The target is an adhesin domain-containing protein from Erysipelotrichales, possibly a single domain of it, with the sequence: MVGLIGGLSFTYLANEIKAVEVYWRSGEVEIIESDNAELSAKESGNELQEDTAMHYFLDDGVLRIRFCASGAKIQVNALDKHLSLEVPKGIDLSVYTTDGEIDARNN

The starting design is a minibinder of 66 residues: MEVELTKKNGVYSFKPTKKSKNKYIPIAKIKNGKLTFKVIEIDRNGKERLFELYFEDDKLKIREIQ

Folding the sequences together gives this model.
């Protein structure tokens, strides 16, 4: 079992991305519009594992970010994680959450 | 409604409340540079209704959409 202490982070060049879809069960999703050339995603959580850390996949210009692995078991003490998403202008975004908070800054 | 949308200092905060027999799924979207907020309400029979939340003159407005 591999421990991911602070969580995952990743980037993509903005010209590779048409749209982002985020499915975040609980915690917080922070959306920051940027003028950067890269989309950046950083998750923060406590004692994350490979299956409880975020999963993401870029397919035909659509980046999908999921809260955890498909079929991951979430303990009775619900996992709360923070996702910070810096989104270059021109990229469409959809954020869905079940028990989380969405914080958004619009420039 | 069992969701909360607030705006302070240019920051929107959107979250469900914890008290409800209905389930609410908050949705934030940016499309063509425009930020919008929606919620899916799911009642105890599984029927879904979609609402849009927005501010007009700093007052929160809610409308059902199809």
């Amino acid at each position: 079992m591999v421990g991911l202490i602070g969580g995952l982070s990743f980037t993509y060049l903005a010209n590779e991305i048409k749209a982002v879809e985020v499915y975040w069960r609980s915690g917080e999703v922070e959306i920051i519009e940027s003028d950067n050339a890269e989309l950046s995603a950083k998750e923060s959580g406590n004692e994350l594992q490979e299956d409880t850390a975020m999963h993401y996949f870029l397919d035909d210009g659509v980046l999908r970010i999921r809260f955890c692995a498909s079929g991951a078991k979430i303990q009775v003490n619900a996992l709360d994680k923070h996702l910070s998403l810096e989104v270059p202008k021109g990229i469409d975004l959809s954020v869905y959450t079940t028990d989380g908070e969405i914080d958004a800054r619009n420039n | 409604m069992e969701v909360e949308l607030t705006k302070k200092n240019g920051v929107y905060s959107f979250k469900p409340t914890k008290k409800s027999k209905n389930k609410y799924i908050p949705i934030a979207k940016i499309k063509n540079g425009k930020l919008t907020f929606k919620v899916i309400e799911i009642d105890r029979n599984g029927k879904e209704r979609l609402f849009e939340l927005y501010f007009e003159d700093d007052k929160l407005k809610i409308r059902e959409i199809q």

The site lies mainly along two target strands, Asp92 to Thr97 and Gly100 to Arg105. In the binder's second strand, Tyr12 and Phe14 form backbone hydrogen bonds with target Ala104 and Ile102. In its third, Pro26, Ala28 and Ile30 pair in the same way with target Thr97, Val95 and Leu93. All structures and effects on binding are computed, not measured. Each mutant is made from and compared with the baseline, the best design so far.

The first mutant has histidine in place of Gly10 and phenylalanine in place of Ile27, and it is predicted to bind worse. The loop residue His10 gains a backbone hydrogen bond with target Asn106, while Phe27 lies against target Tyr96 as the isoleucine does. These contacts do not explain the decline, and the starting design remains the baseline.

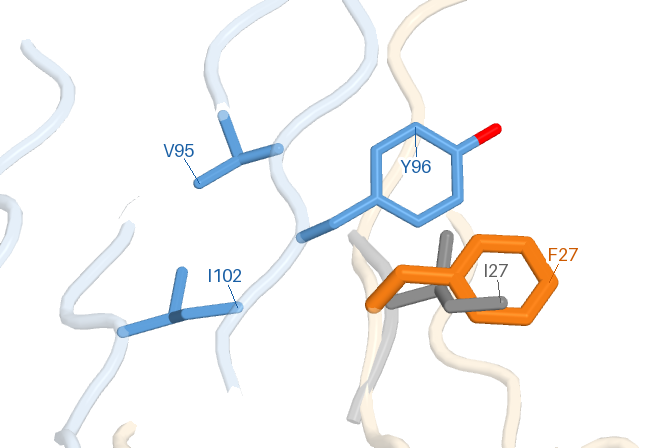
Phenylalanine (new side chain, orange) in place of Ile27 (old, gray), with target Val95, Tyr96 and Ile102 in blue. These views use one predicted model apiece and draw its polar contacts as dashes; the discussion ignores those that don't recur across predictions.

Alanine in place of Leu35 has a strongly negative predicted effect. From the binder's fourth strand, leucine reaches target Ala104 and Asn106; with alanine, no reliable complex emerges. A methyl group is probably too small to fill the same space.

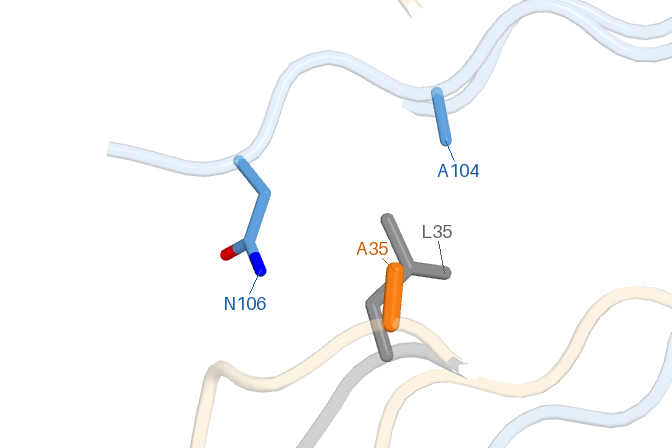
Alanine in place of Leu35, with target Ala104 and Asn106.

With valine in place of Ile25 and threonine in place of Ile27, the binder greatly underperforms in silico. In the baseline's third strand, Ile25 grazes target Thr97 and Ile27 rests on target Tyr96, whereas the mutant cannot be placed with confidence. Both mutations remove nonpolar surface, a plausible cause, but their effects cannot be separated.

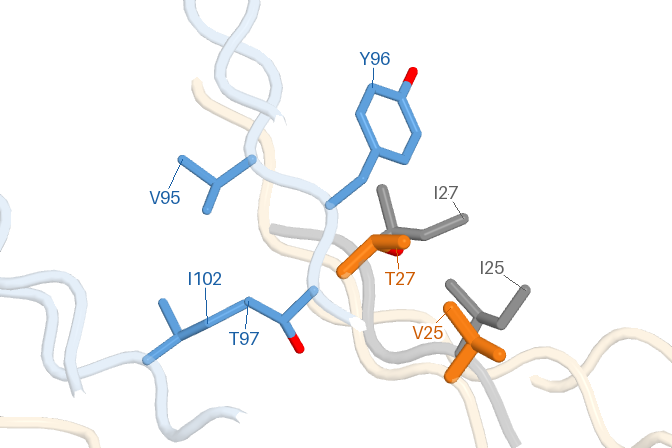
Threonine in place of Ile27 and valine in place of Ile25, with target Val95, Tyr96, Thr97 and Ile102.

Arginine in place of Lys29 leaves predicted binding about the same. It keeps the lysine's contact with target Ser94 and adds hydrogen bonds to that residue and to target Tyr96. Such bonds may do little more than replace bonds to water. The baseline keeps Lys29.

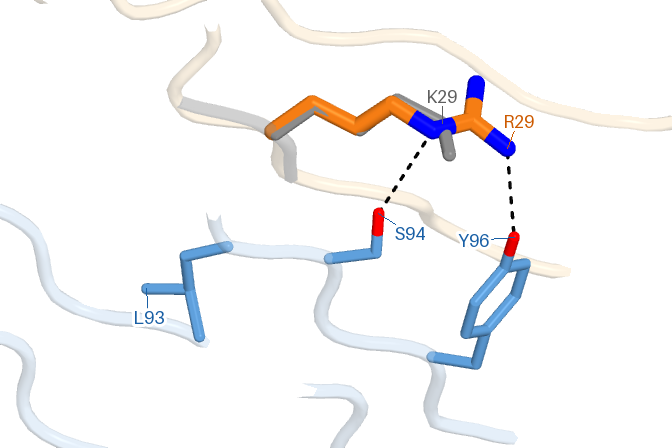
Arginine in place of Lys29, with target Leu93, Ser94 and Tyr96.

A mutant with alanine in place of Ile30 underperforms in silico. Alanine still touches target Leu93 and pairs with its backbone, but the nearby binder residue Asn32 loses its backbone hydrogen bond to target Asp92. The larger isoleucine may help to seat the end of the strand and the loop that follows.

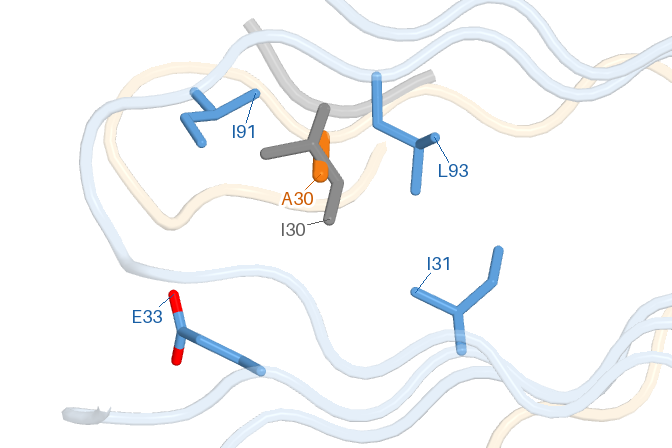
Alanine in place of Ile30, with target Ile31, Glu33, Ile91 and Leu93.

When valine is put in place of both Ile25 and Phe37, the binder is predicted to bind far worse. The original residues only brush target Thr97 and Ala104, respectively, yet the mutant has no dependable binding position. One or both may support the binder's own fold, a role that interface contacts would not reveal.

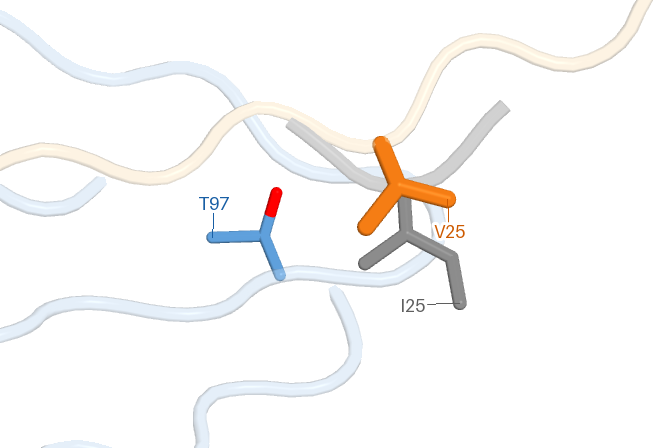
Valine in place of Ile25, with target Thr97.

For alanine in place of Val11 together with histidine in place of Ala28, the predicted effect is strongly negative. Val11 lies against target Arg105, and Ala28 pairs with target Val95 while its methyl group meets target Ile102. The mutant's placement is uncertain. Histidine may crowd the paired strands, although the shortened side chain at position 11 could also contribute.

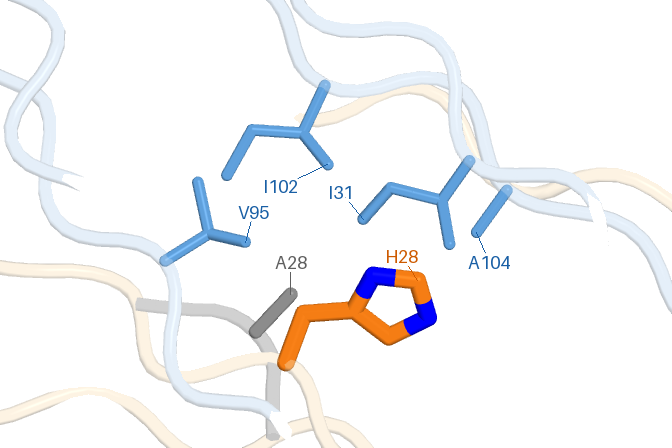
Histidine in place of Ala28, with target Ile31, Val95, Ile102 and Ala104.

Glycine in place of Lys23 underperforms by a wide margin in silico. The lysine, in the third strand, makes only marginal contact with target Thr98, yet no convincing complex forms with glycine. Since glycine frees the backbone to adopt many conformations, a destabilized strand is a reasonable inference.

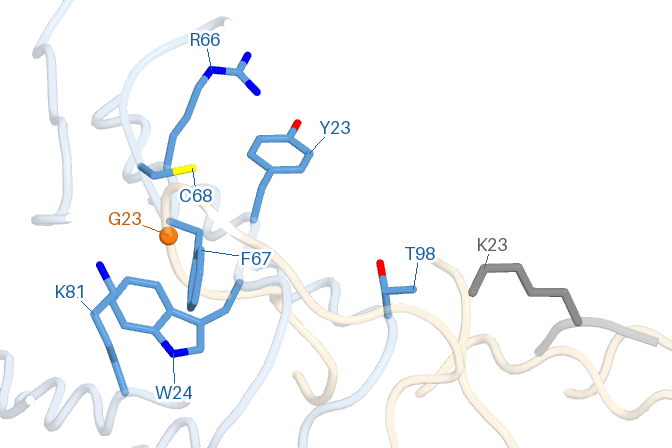
Glycine in place of Lys23, overlaid on the baseline's pose, with target residues including Trp24, Phe67 and Thr98.

Aspartate in place of Lys23 performs about as well as the baseline in silico. It reverses the charge and keeps no steady contact with the target. Neither the positive charge nor the touch on target Thr98 therefore seems necessary, which supports a backbone explanation for the glycine result. The mutation is not carried forward.

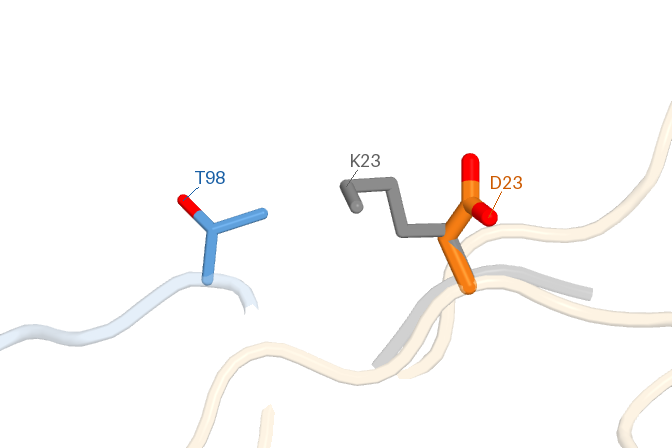
Aspartate in place of Lys23, with target Thr98.

With arginine in place of Phe14, the design is predicted to bind much worse. Phe14 pairs with the backbone of target Ile102, whereas the mutant finds no well-defined position. A charged group is probably costly beside this nonpolar target residue.

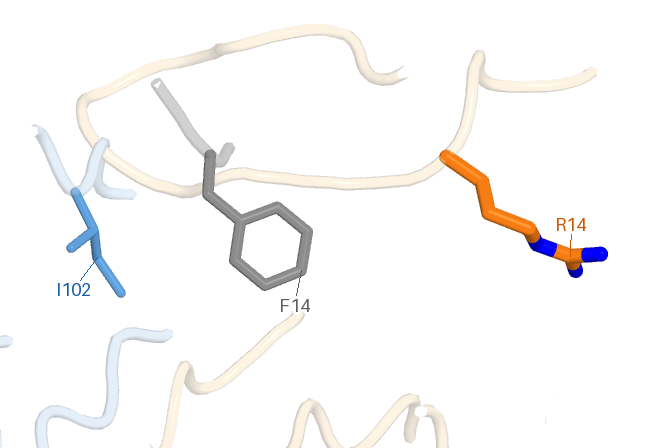
Arginine in place of Phe14, overlaid on the baseline's pose, with target Ile102.

Asparagine in place of Pro16, combined with phenylalanine in place of Ile27, has a roughly neutral predicted effect. Position 16 still skims target Thr98 and Gly100, and position 27 still meets target Tyr96. Elsewhere, binder Lys18 gains a salt bridge with target Asp99, and binder Gly10 a backbone hydrogen bond with target Asn106, so that bond does not require the histidine tried earlier. The added contacts bring no clear advantage, and neither mutation is kept.

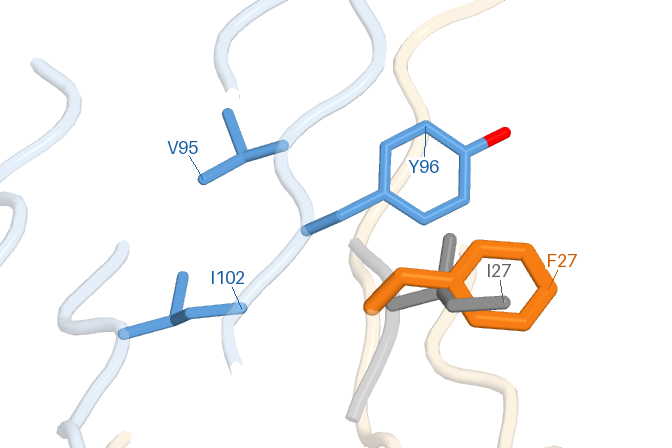
Phenylalanine in place of Ile27, with target Val95, Tyr96 and Ile102.

Methionine in place of Phe37 underperforms severely in silico. The ring lies just within reach of target Ala104, and without it the complex cannot be modelled reliably. This mutation isolates position 37 and suggests that nonpolar character is not enough: the ring's bulk and rigidity may brace the binder behind the interface.

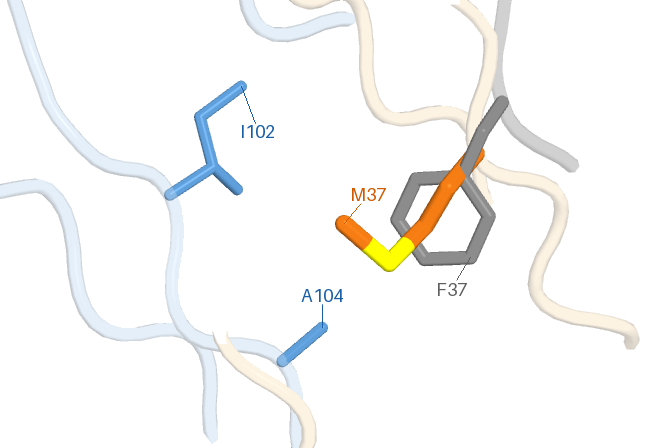
Methionine in place of Phe37, with target Ile102 and Ala104.

Arginine in place of Lys23 makes little difference to predicted binding. Like lysine, it only grazes target Thr98. The position thus accepts either charge, and glycine is the only replacement tried that it does not tolerate. The baseline is still the starting design.

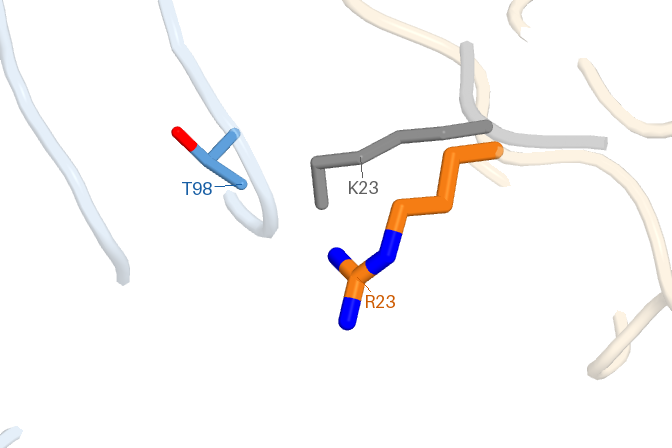
Arginine in place of Lys23, with target Thr98.

The predicted effect of histidine in place of Ile30 is negative. Histidine retains the contacts with target Leu93 and adds hydrogen bonds to target Glu33 and Asn106, and binder Gly33 also bonds to that asparagine. However, backbone hydrogen bonds are lost from binder Pro26 to target Thr97 and from binder Asn32 to target Asp92. The new polar contacts seem to come at the expense of alignment along the third strand.

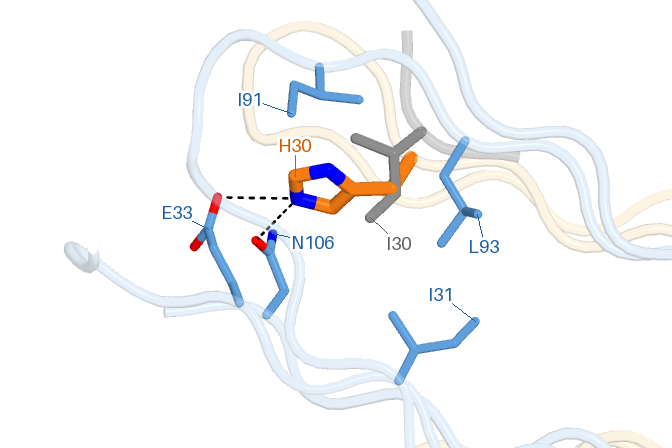
Histidine in place of Ile30, with target Glu33, Leu93 and Asn106 among the residues shown.

Leucine in place of Phe14 outperforms the baseline in silico. Backbone pairing with target Ile102 persists, and binder Phe37 now settles against target Ala104. A smaller side chain that, unlike arginine, remains nonpolar may let the surfaces fit more closely. This mutant becomes the baseline.

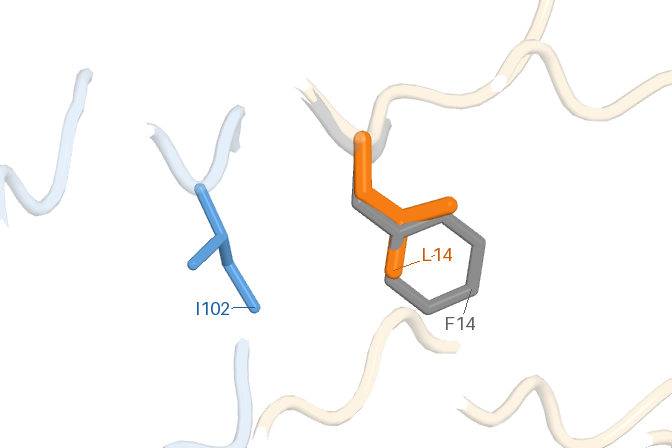
Leucine in place of Phe14, with target Ile102.

On that background, a mutant with leucine in place of Pro26 and arginine in place of Lys31 is predicted to bind far better. Leu26 preserves the backbone pairing and packing with target Thr97. Arg31 lies against target Asp92 and forms a salt bridge with it, where the baseline's lysine makes only slight contact. Hydrogen bonds from binder Ser13 to target Glu101 and from binder Lys29 to target Tyr96 disappear. The gain may come from the salt bridge, from leucine suiting a strand better than proline, or from both. Both mutations join Leu14 in the baseline.

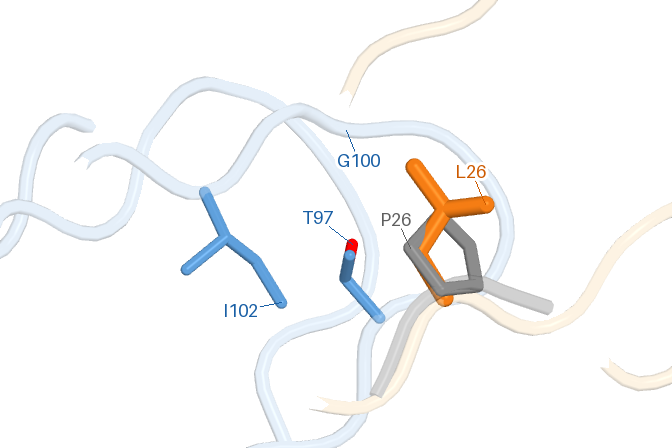
Leucine in place of Pro26, with target Thr97, Gly100 and Ile102.

Isoleucine in place of Leu26, with tyrosine in place of Ile30, has a large negative predicted effect. Ile26 keeps the backbone bond to target Thr97 but loses the packing. Tyr30 retains the contacts with target Leu93, reaches target Ile31 and Ala104, and bonds to the backbone of target Arg105. Although further contacts appear at binder Asn9, Val11 and Ser13, the bond from binder Asn32 to target Asp92 is lost, as in the other mutants at position 30. Either mutation could be responsible, and neither is kept.

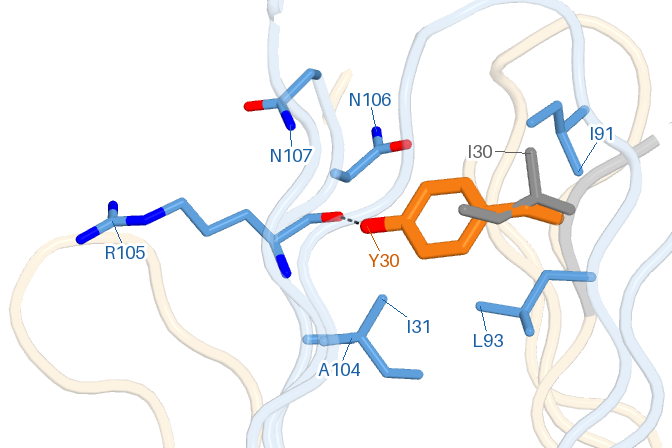
Tyrosine in place of Ile30, with target residues including Ile31, Leu93, Ala104 and Arg105.

The best design overall carries Leu14, Leu26 and Arg31 and is predicted to bind far better than the starting design: MEVELTKKNGVYSLKPTKKSKNKYILIAKIRNGKLTFKVIEIDRNGKERLFELYFEDDKLKIREIQ

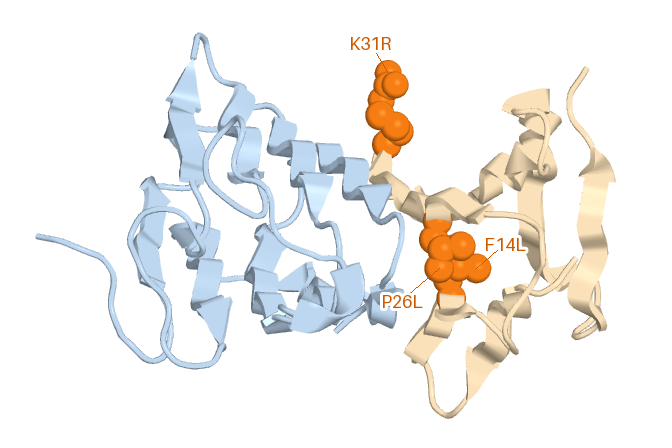
The final complex, with the target in pale blue, the binder in pale orange and the side chains that differ from the start as orange spheres.

Against this target, the predictions favor a binder that pairs its backbone with both target strands, through positions 12 and 14 on one side and 26, 28 and 30 on the other. They favor nonpolar side chains of particular sizes around that pairing: Leu14 and the small Ala28 against target Ile102, Ile30 against target Leu93, and Leu35 and Phe37 against target Ala104. A large nonpolar residue at 27 appears to suit target Tyr96. Leu26 beside target Thr97 and Arg31 opposite target Asp92 are favored as a pair.

The predictions disfavor arginine at 14, glycine at 23, smaller side chains at 35 or 37, and replacement of Ile30. Paired mutations also caution against bulk at 28 and against trimming 25 and 27. Extra hydrogen bonds alone do not reliably improve predicted binding, especially when existing backbone bonds are lost in exchange.